Binder substitutions against a Zhongshania HPt domain-containing protein

The target is an HPt domain-containing protein from Zhongshania.

Target sequence: MSQNNKHTPESIDAQLAELQKGYISKLSEKLQAIMVLWNTYTANKNDADELHKLYRAVHSVAGTSAMLNITEVHQICAEIELILLQMLNPEADEISDHTKLHQLFSQLQILRSNHDFKAMPINLNEHLS

Starting binder sequence: NFREFIDFIREVIKLAKKLGDDDFVDILERLLRILEREDDDGDYDDDDEDEEEEEKEERVQALIPYISRFIRHFMRPIRYIPPLNQ

The predicted pose of the binder on its target:
């Protein structure tokens, strides 16, 4: 008796998977842009404007990768973000350690060169509070 | 307050555009389209209030807090960093 609509729109989960896939397809370029900002910052003697640009780019990738469950990218970018945030606050009691940043950016470059941005499916119910 | 949430998302998109965060703009616009598409029935269902409508409503209700967390992640203020403009 009752018939389904013949057109079956994509489910929310399928649309979220397409959004995740679309972001992953651009991720190599985004990480490359971050590496350029890192190189520019180091070449410009720790210029504060370049540091702000770098921080914002890393913040955007770290947050988006967290929400889209791109775990390795998120983990590396989140560590970079925390260090950059400390560097933006010169009243912090810690001298910035560019050695750790170089290590993290090297890890990010390896992840980028592999093009294997592992991601878990987005589960809307997983962390509802 | 679904309409108010939609309006809020649009205002956040305007802010992200002013800040130049093109990735966040693109993703939030896509999330908004998903939310608006699921709110639009697009077809007049028959008299049956079946489980399909309940699952759709449940999915939309789950999407709202997901989008809110996404926005909170972006909007988390960086109290130690001044705005990037000269």
């Amino acid at each position: 008796m009752s018939q389904n609509n013949k057109h079956t729109p994509e489910s929310i989960d399928a649309q979220l998977a397409e959004l995740q896939k679309g972001y992953i397809s651009k991720l190599s370029e985004k990480l490359q842009a971050i590496m350029v900002l890192w190189n520019t910052y180091t070449a410009n003697k720790n210029d504060a404007d370049e540091l702000h640009k770098l921080y914002r780019a890393v913040h955007s990738v770290a947050g988006t990768s967290a929400m889209l469950n791109i775990t390795e990218v998120h983990q590396i970018c989140a560590e970079i973000e925390l260090i950059l945030l400390q560097m933006l606050n010169p009243e912090a009691d810690e001298i910035s350690d560019h050695t750790k940043l170089h290590q993290l950016f090297s890890q990010l470059q390896i992840l980028r060169s592999n093009h294997d941005f592992k991601a878990m499916p987005i589960n809307l119910n997983e962390h509802l509070s | 307050n679904f309409r108010e949430f939609i309006d809020f998302i649009r205002e956040v998109i305007k802010l992200a555009k002013k800040l130049g965060d093109d990735d966040f703009v693109d993703i939030l616009e896509r999330l908004l389209r998903i939310l608006e598409r699921e709110d639009d029935d697009g077809d007049y269902d028959d008299d049956d209030e079946d489980e399909e409508e309940e699952e759709k409503e449940e999915r939309v209700q789950a999407l709202i807090p997901y989008i809110s967390r996404f926005i909170r992640h972006f909007m988390r203020p960086i109290r130690y960093i001044p705005p990037l403009n000269q």

All structures here are computed, and every reported effect on binding is a prediction rather than a measurement.

Trial 1 puts F24→A and A62→G into the starting design, the current lead for now. With these substitutions, the binder is predicted to bind about as before. Binder F24 has no steady target contact to lose. In the binder's third helix, A62 rests against target L124, which glycine hardly reaches. That small loss seems tolerable, and the lead is unchanged.

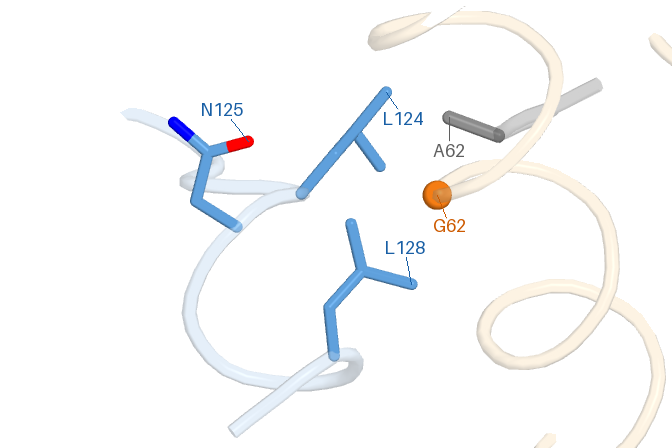
A62→G near target L124, N125 and L128, with the old side chain gray, the new one orange and target residues blue. Dashes in these pictures mark polar contacts in a single prediction; a bond that most other predictions lack is treated as absent in the text.

Trial 2 tests F70→V, Y80→Q and I81→L, and predicted binding is looser. In the binder's third helix, F70 covers target T64 and M67, whereas the smaller valine reaches only M67. In the following loop, glutamine gives up the tyrosine's contact with target N89, while leucine keeps target Y55 and L85 and adds L88. Binder R69 and H73 also leave target M67, so thinner coverage there may contribute.

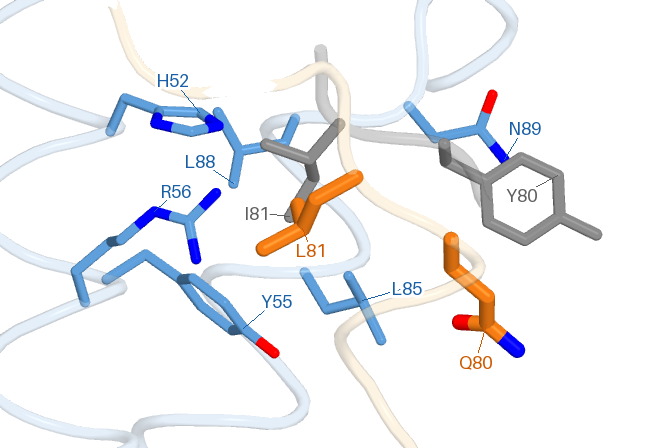
I81→L and Y80→Q near target Y55, L85, L88 and N89.

In trial 3, the L31→Q and I78→F variant is expected to bind far worse. Binder position 31, in the second helix, still meets target L19, but now offers a polar amide to a hydrophobic partner. Loop position 78 has no steady contact either way. The binder shifts, and its R59 and L63 lose target I12. The polarity mismatch is a plausible cause, though it is not tested alone.

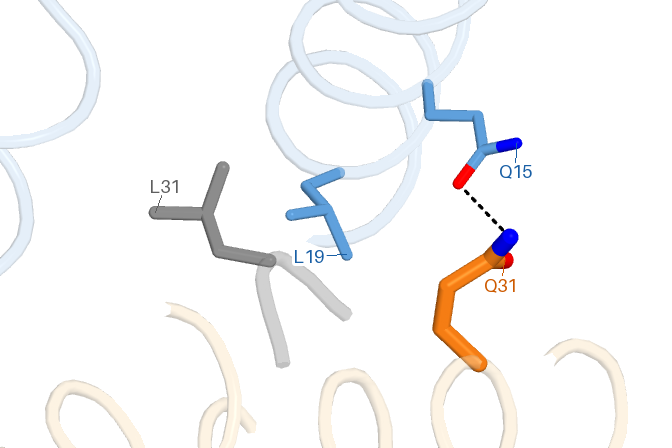
L31→Q near target Q15 and L19, with the old binder laid onto the new pose.

The D45→E and V60→A variant of trial 4 looks neither better nor worse than the current lead in the prediction. Binder position 45 lies in a loop with no steady target contact, and position 60 only grazes target I12 as valine or alanine. Neither seems to contribute much.

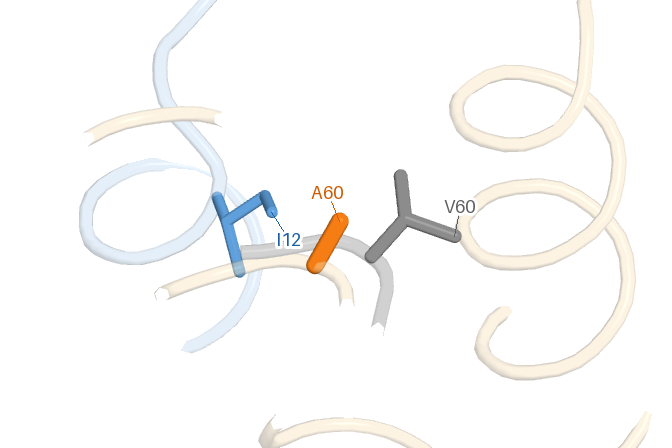
V60→A near target I12.

Trial 5 brings G20→R, P65→G and P77→R, with which the binder is predicted to bind more avidly. Late in the binder's third helix, P77 has no steady contact, but the long, positive arginine forms a salt bridge with target E81 and lies against target L85. Binder R20 finds no steady partner. Glycine at 65 gives up target L128, which binder A62 picks up. The salt bridge is an appealing explanation, although it is not isolated. All three substitutions carry forward into the new lead.

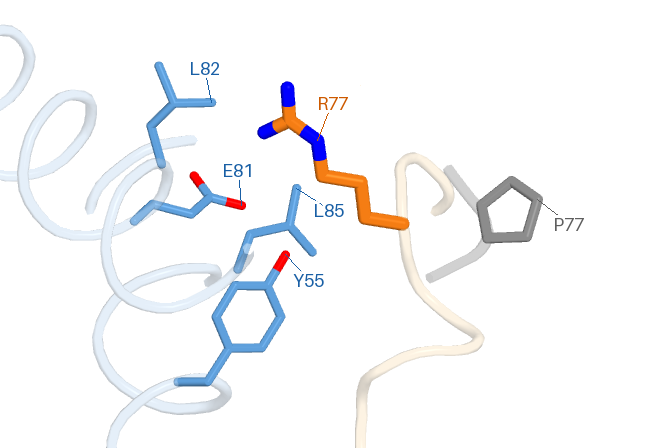
P77→R near target E81 and L85.

For D21→M, R30→K and R69→K in trial 6, computed binding matches the current lead. In a binder loop, methionine trades the aspartate's hydrogen bond to target S60 for packing against target H59. Both lysines keep the charge and partners of the arginines they replace: target L19 for binder position 30, and target M67 and H127 for position 69, which adds a hydrogen bond to H127. The lead stays.

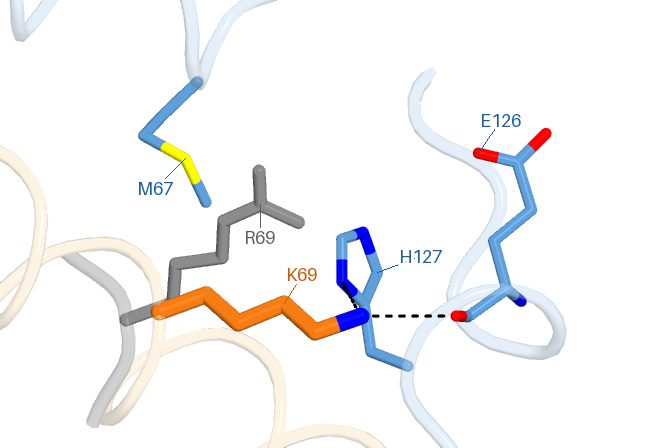
R69→K near target M67 and H127.

Trial 7's variant, with D23→E, R59→L and V60→W, is predicted to bind worse. In the binder's second helix, D23 forms salt bridges with target K26 and K30, while the longer glutamate keeps only the bridge to K26. Leucine at 59 touches target I12 and L124 but cannot replace the arginine's salt bridge with target D13. The tryptophan finds no steady contact. Lost charge pairing is a likely cost.

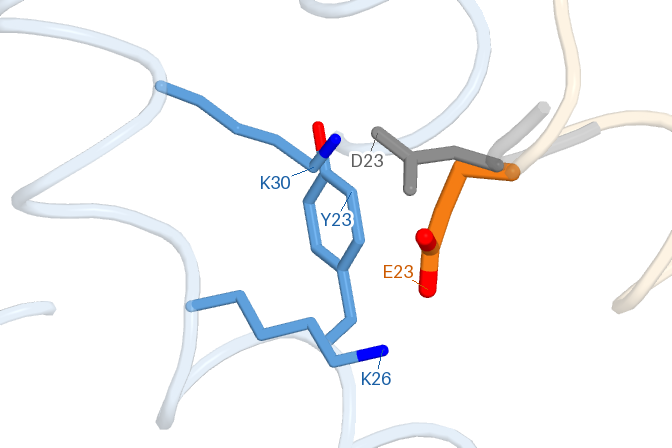
D23→E near target Y23, K26 and K30.

In trial 8, the I34→L and L84→W variant looks, by prediction, like a worse binder than the current lead. Binder I34, in the second helix, fits against target I12 and Q15, but leucine, branched differently, keeps only Q15. Loop residue L84 just brushes target R56, and tryptophan makes no steady contact. Binder R69 and H73 also lose target M67, so the cost may be spread across the interface.

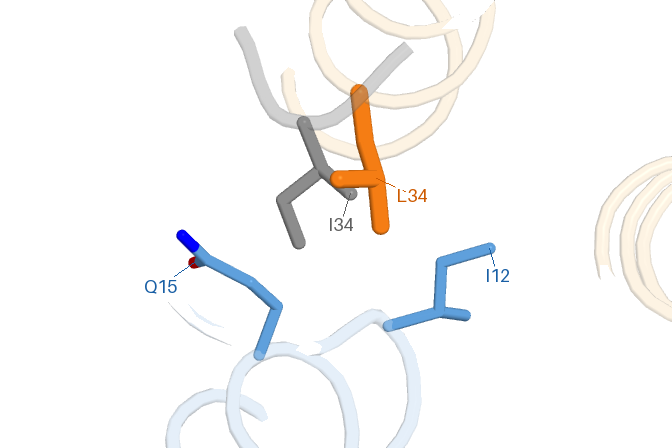
I34→L near target I12 and Q15.

With D21→Y, I27→V and H73→N in trial 9, the binder is expected to hold the target much as before. Tyrosine exchanges the hydrogen bond to target S60 for one to R56 and lies against target R56 and H59. Valine, in the binder's second helix, settles on target L19, which the isoleucine only grazes. Asparagine largely withdraws from target M67. Gains and losses may cancel, and none of these is kept.

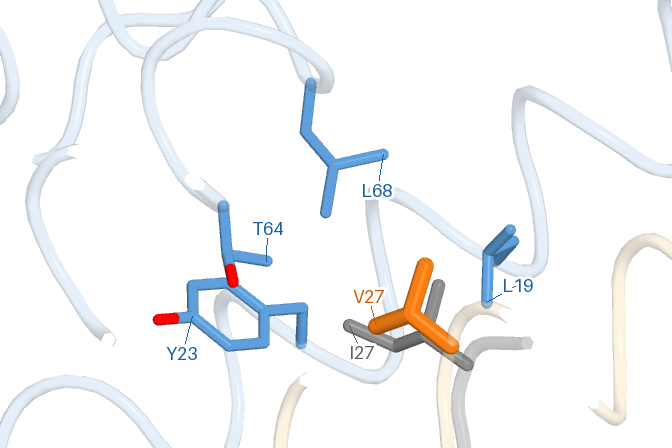
I27→V near target L19, Y23, T64 and L68.

Trial 10 combines L63→N, P82→R and L84→Q, and modelled binding is much looser. In the binder's third helix, L63 lies against target I12, a hydrophobic contact that the polar asparagine abandons. Binder I34 also loses I12, and binder R59 loses its bridge to target D13. In the loop, the new arginine hydrogen-bonds to target H52 and the glutamine meets target R56. These additions apparently cannot make up for the disruption around I12.

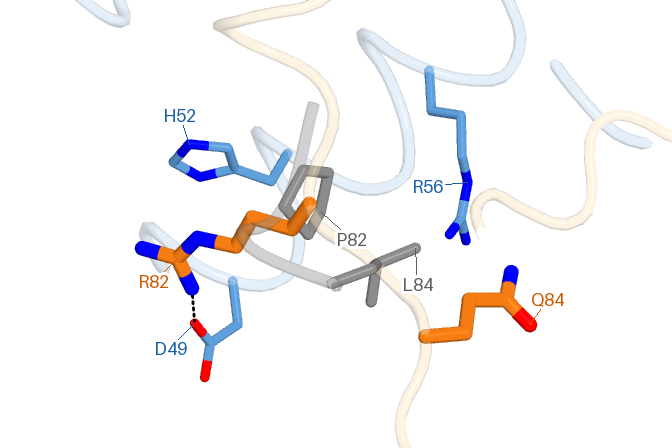
P82→R and L84→Q near target D49, H52 and R56.

The I27→A and R77→L variant of trial 11 is predicted to bind far worse. Binder I27 lightly touches target L19, Y23, T64 and L68, whereas alanine grazes only L19. Leucine at 77 rests on target H59, giving up the salt bridge to target E81 and the contact with L85. The bridge from binder R59 to target D13 also disappears. The result fits a useful role for R77, but the smaller side chain at 27 could matter as well.

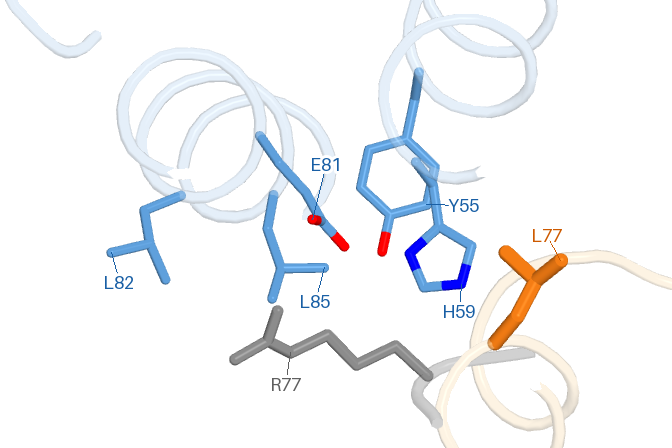
R77→L near target H59, E81 and L85.

Trial 12's R59→K and R69→A variant looks level with the current lead in predicted binding. Lysine preserves the salt bridge with target D13, suggesting that either positive side chain serves. Alanine hardly reaches target M67 and H127, so the arginine's packing there appears dispensable. The lead is retained.

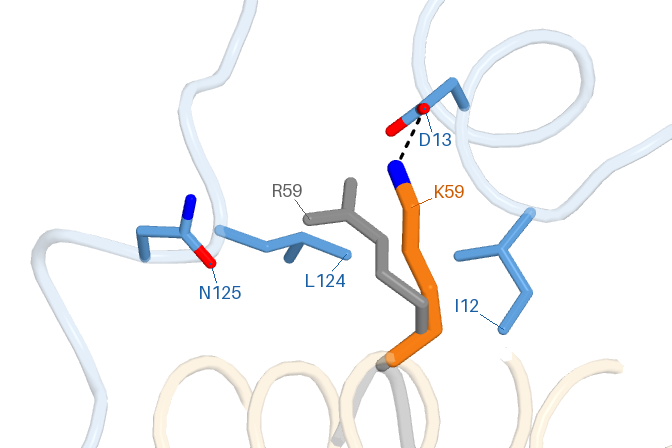
R59→K near target I12, D13 and L124.

With I27→V, R37→W and R69→M in trial 13, the binder is predicted to bind less avidly. Valine again meets target L19, and methionine only skims target M67, much like changes tolerated in trials 9 and 12. Suspicion therefore falls on position 37 in the binder's second helix. Tryptophan there drops the arginine's hydrogen bond to target Q15 and leans on target P9, while nearby binder I34 loses target I12.

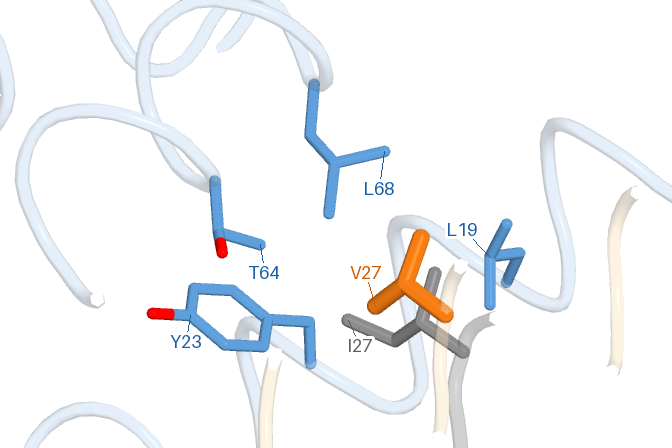
I27→V near target L19, Y23, T64 and L68.

For E38→K, R59→K and F70→L in trial 14, the computed grip is looser. Lysine at binder position 38 keeps target I12 and adds a hydrogen bond to the backbone of target E10, and lysine at 59 again pairs with target D13. Leucine at 70 keeps target M67 but loses T64. Binder Y66 and R69 also come off M67, and binder I34 leaves I12. These indirect losses may outweigh the contacts gained.

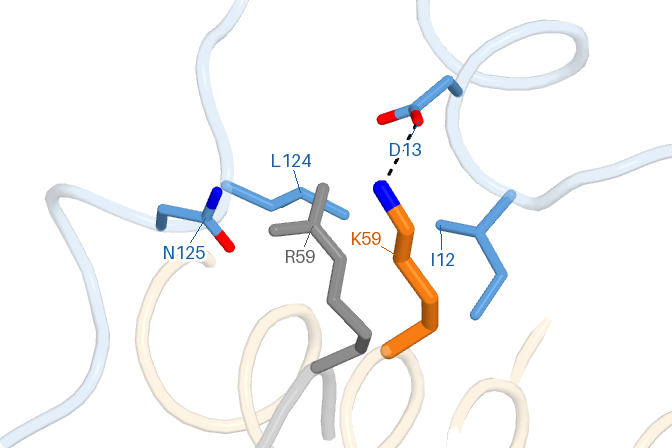
R59→K near target I12, D13, L124 and N125.

In trial 15, the E38→N and Y80→P variant is predicted to bind better. Asparagine removes a negative charge from the binder's second helix and still touches target I12. Proline gives up the tyrosine's packing on target Y55 and L85 and has no steady contact. Elsewhere, binder L63 gains target L16, and binder D21 sits more closely against target S60. Proline might stiffen the loop, but the contacts do not clearly explain the improvement. Both substitutions join the current lead.

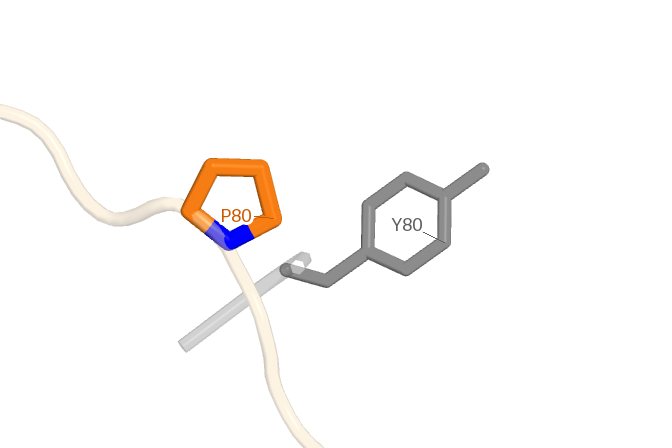
Y80→P with the old binder laid onto the new pose and no target residue close enough to draw.

The F70→V and I81→L variant of trial 16 looks comparable to the current lead in the model. In this lead, binder F70 packs only on target M67, and valine does the same. Leucine keeps target Y55 and adds H52. Both substitutions appeared in the poorer variant of trial 2, so that result may reflect Y80→Q or the contact with target T64 that F70 then had. The lead is unchanged.

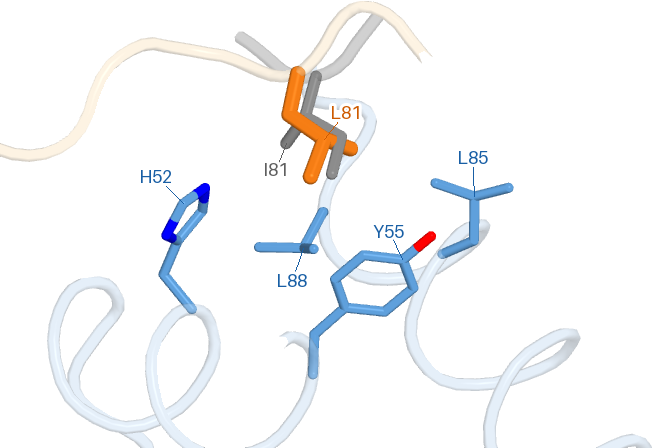
I81→L near target H52 and Y55.

With D26→E, R30→K and H73→I in trial 17, the binder is expected to bind less avidly. Either acid at binder position 26 only grazes target K26. Lysine at 30 keeps target L19 and no longer crowds the like charge of target K26. Isoleucine at 73 leaves target M67 and just brushes G63. Asparagine largely lost M67 in trial 9 with no net penalty, so that contact alone does not account for the result.

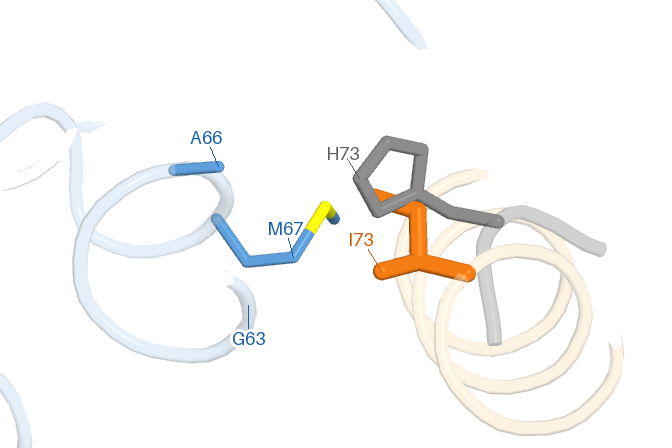
H73→I near target G63, A66 and M67.

For R59→S, L63→M and Y66→D in trial 18, predicted binding is far looser, and the model cannot place the binder with confidence. All three sit in the binder's third helix. In the lead, R59 pairs with target D13, L63 covers target I12 and L16, and Y66 hydrogen-bonds to the backbone of target M67 while packing against M67, I122, L124 and H127. Serine removes a charge, and aspartate puts one in a largely hydrophobic setting. Either could be damaging, but the new contacts are unknown.

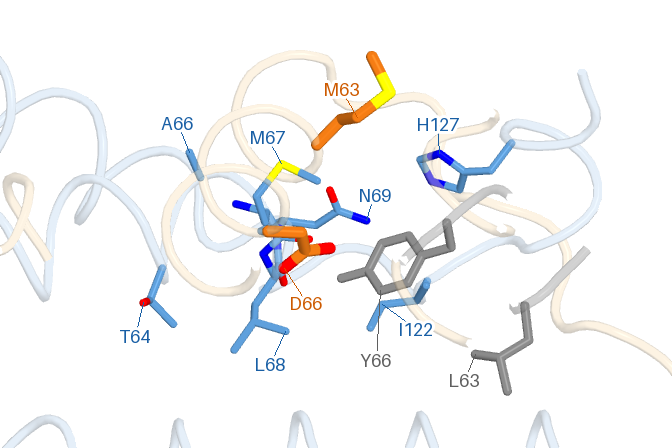
Y66→D and L63→M near target M67, L68, I122 and H127, with the variant laid onto the earlier design's pose.

The best design overall comes from trial 15 and carries G20→R, E38→N, P65→G, P77→R and Y80→P. It is predicted to bind better than the starting design, with a confidently modelled interface.

Final binder sequence: NFREFIDFIREVIKLAKKLRDDDFVDILERLLRILERNDDDGDYDDDDEDEEEEEKEERVQALIGYISRFIRHFMRRIRPIPPLNQ

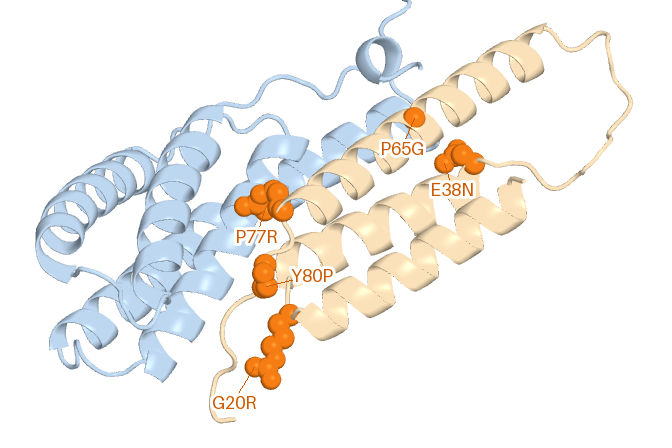
The whole final complex, with the target pale blue, the binder pale orange and side chains that differ from the start as orange spheres.

The predictions favor a binder that covers the target's hydrophobic patches with its second and third helices. On the binder, that means L31 and an isoleucine or valine at 27 against target L19, L63 against target I12 and L16, I34 beside target Q15, and Y66 against target M67, I122 and L124. Binder position 70 also meets target M67, where phenylalanine or valine serves in the final design. Because substitutions were tested in groups, each of these assignments is an inference.

Around those patches, the predictions favor complementary charges: aspartate at binder position 23 for target K30, arginine or lysine at 59 for target D13, and arginine at 77 for target E81. Binder positions 21 and 69 appear permissive, and asparagine at 38 with proline at 80 is favored as a pair. The changes to avoid are polar side chains at 31 and 63, an acid at 66, uncharged residues at 59 and 77, alanine at 27, and tryptophan at 37, 60 or 84, all of which appear only in variants predicted to bind worse.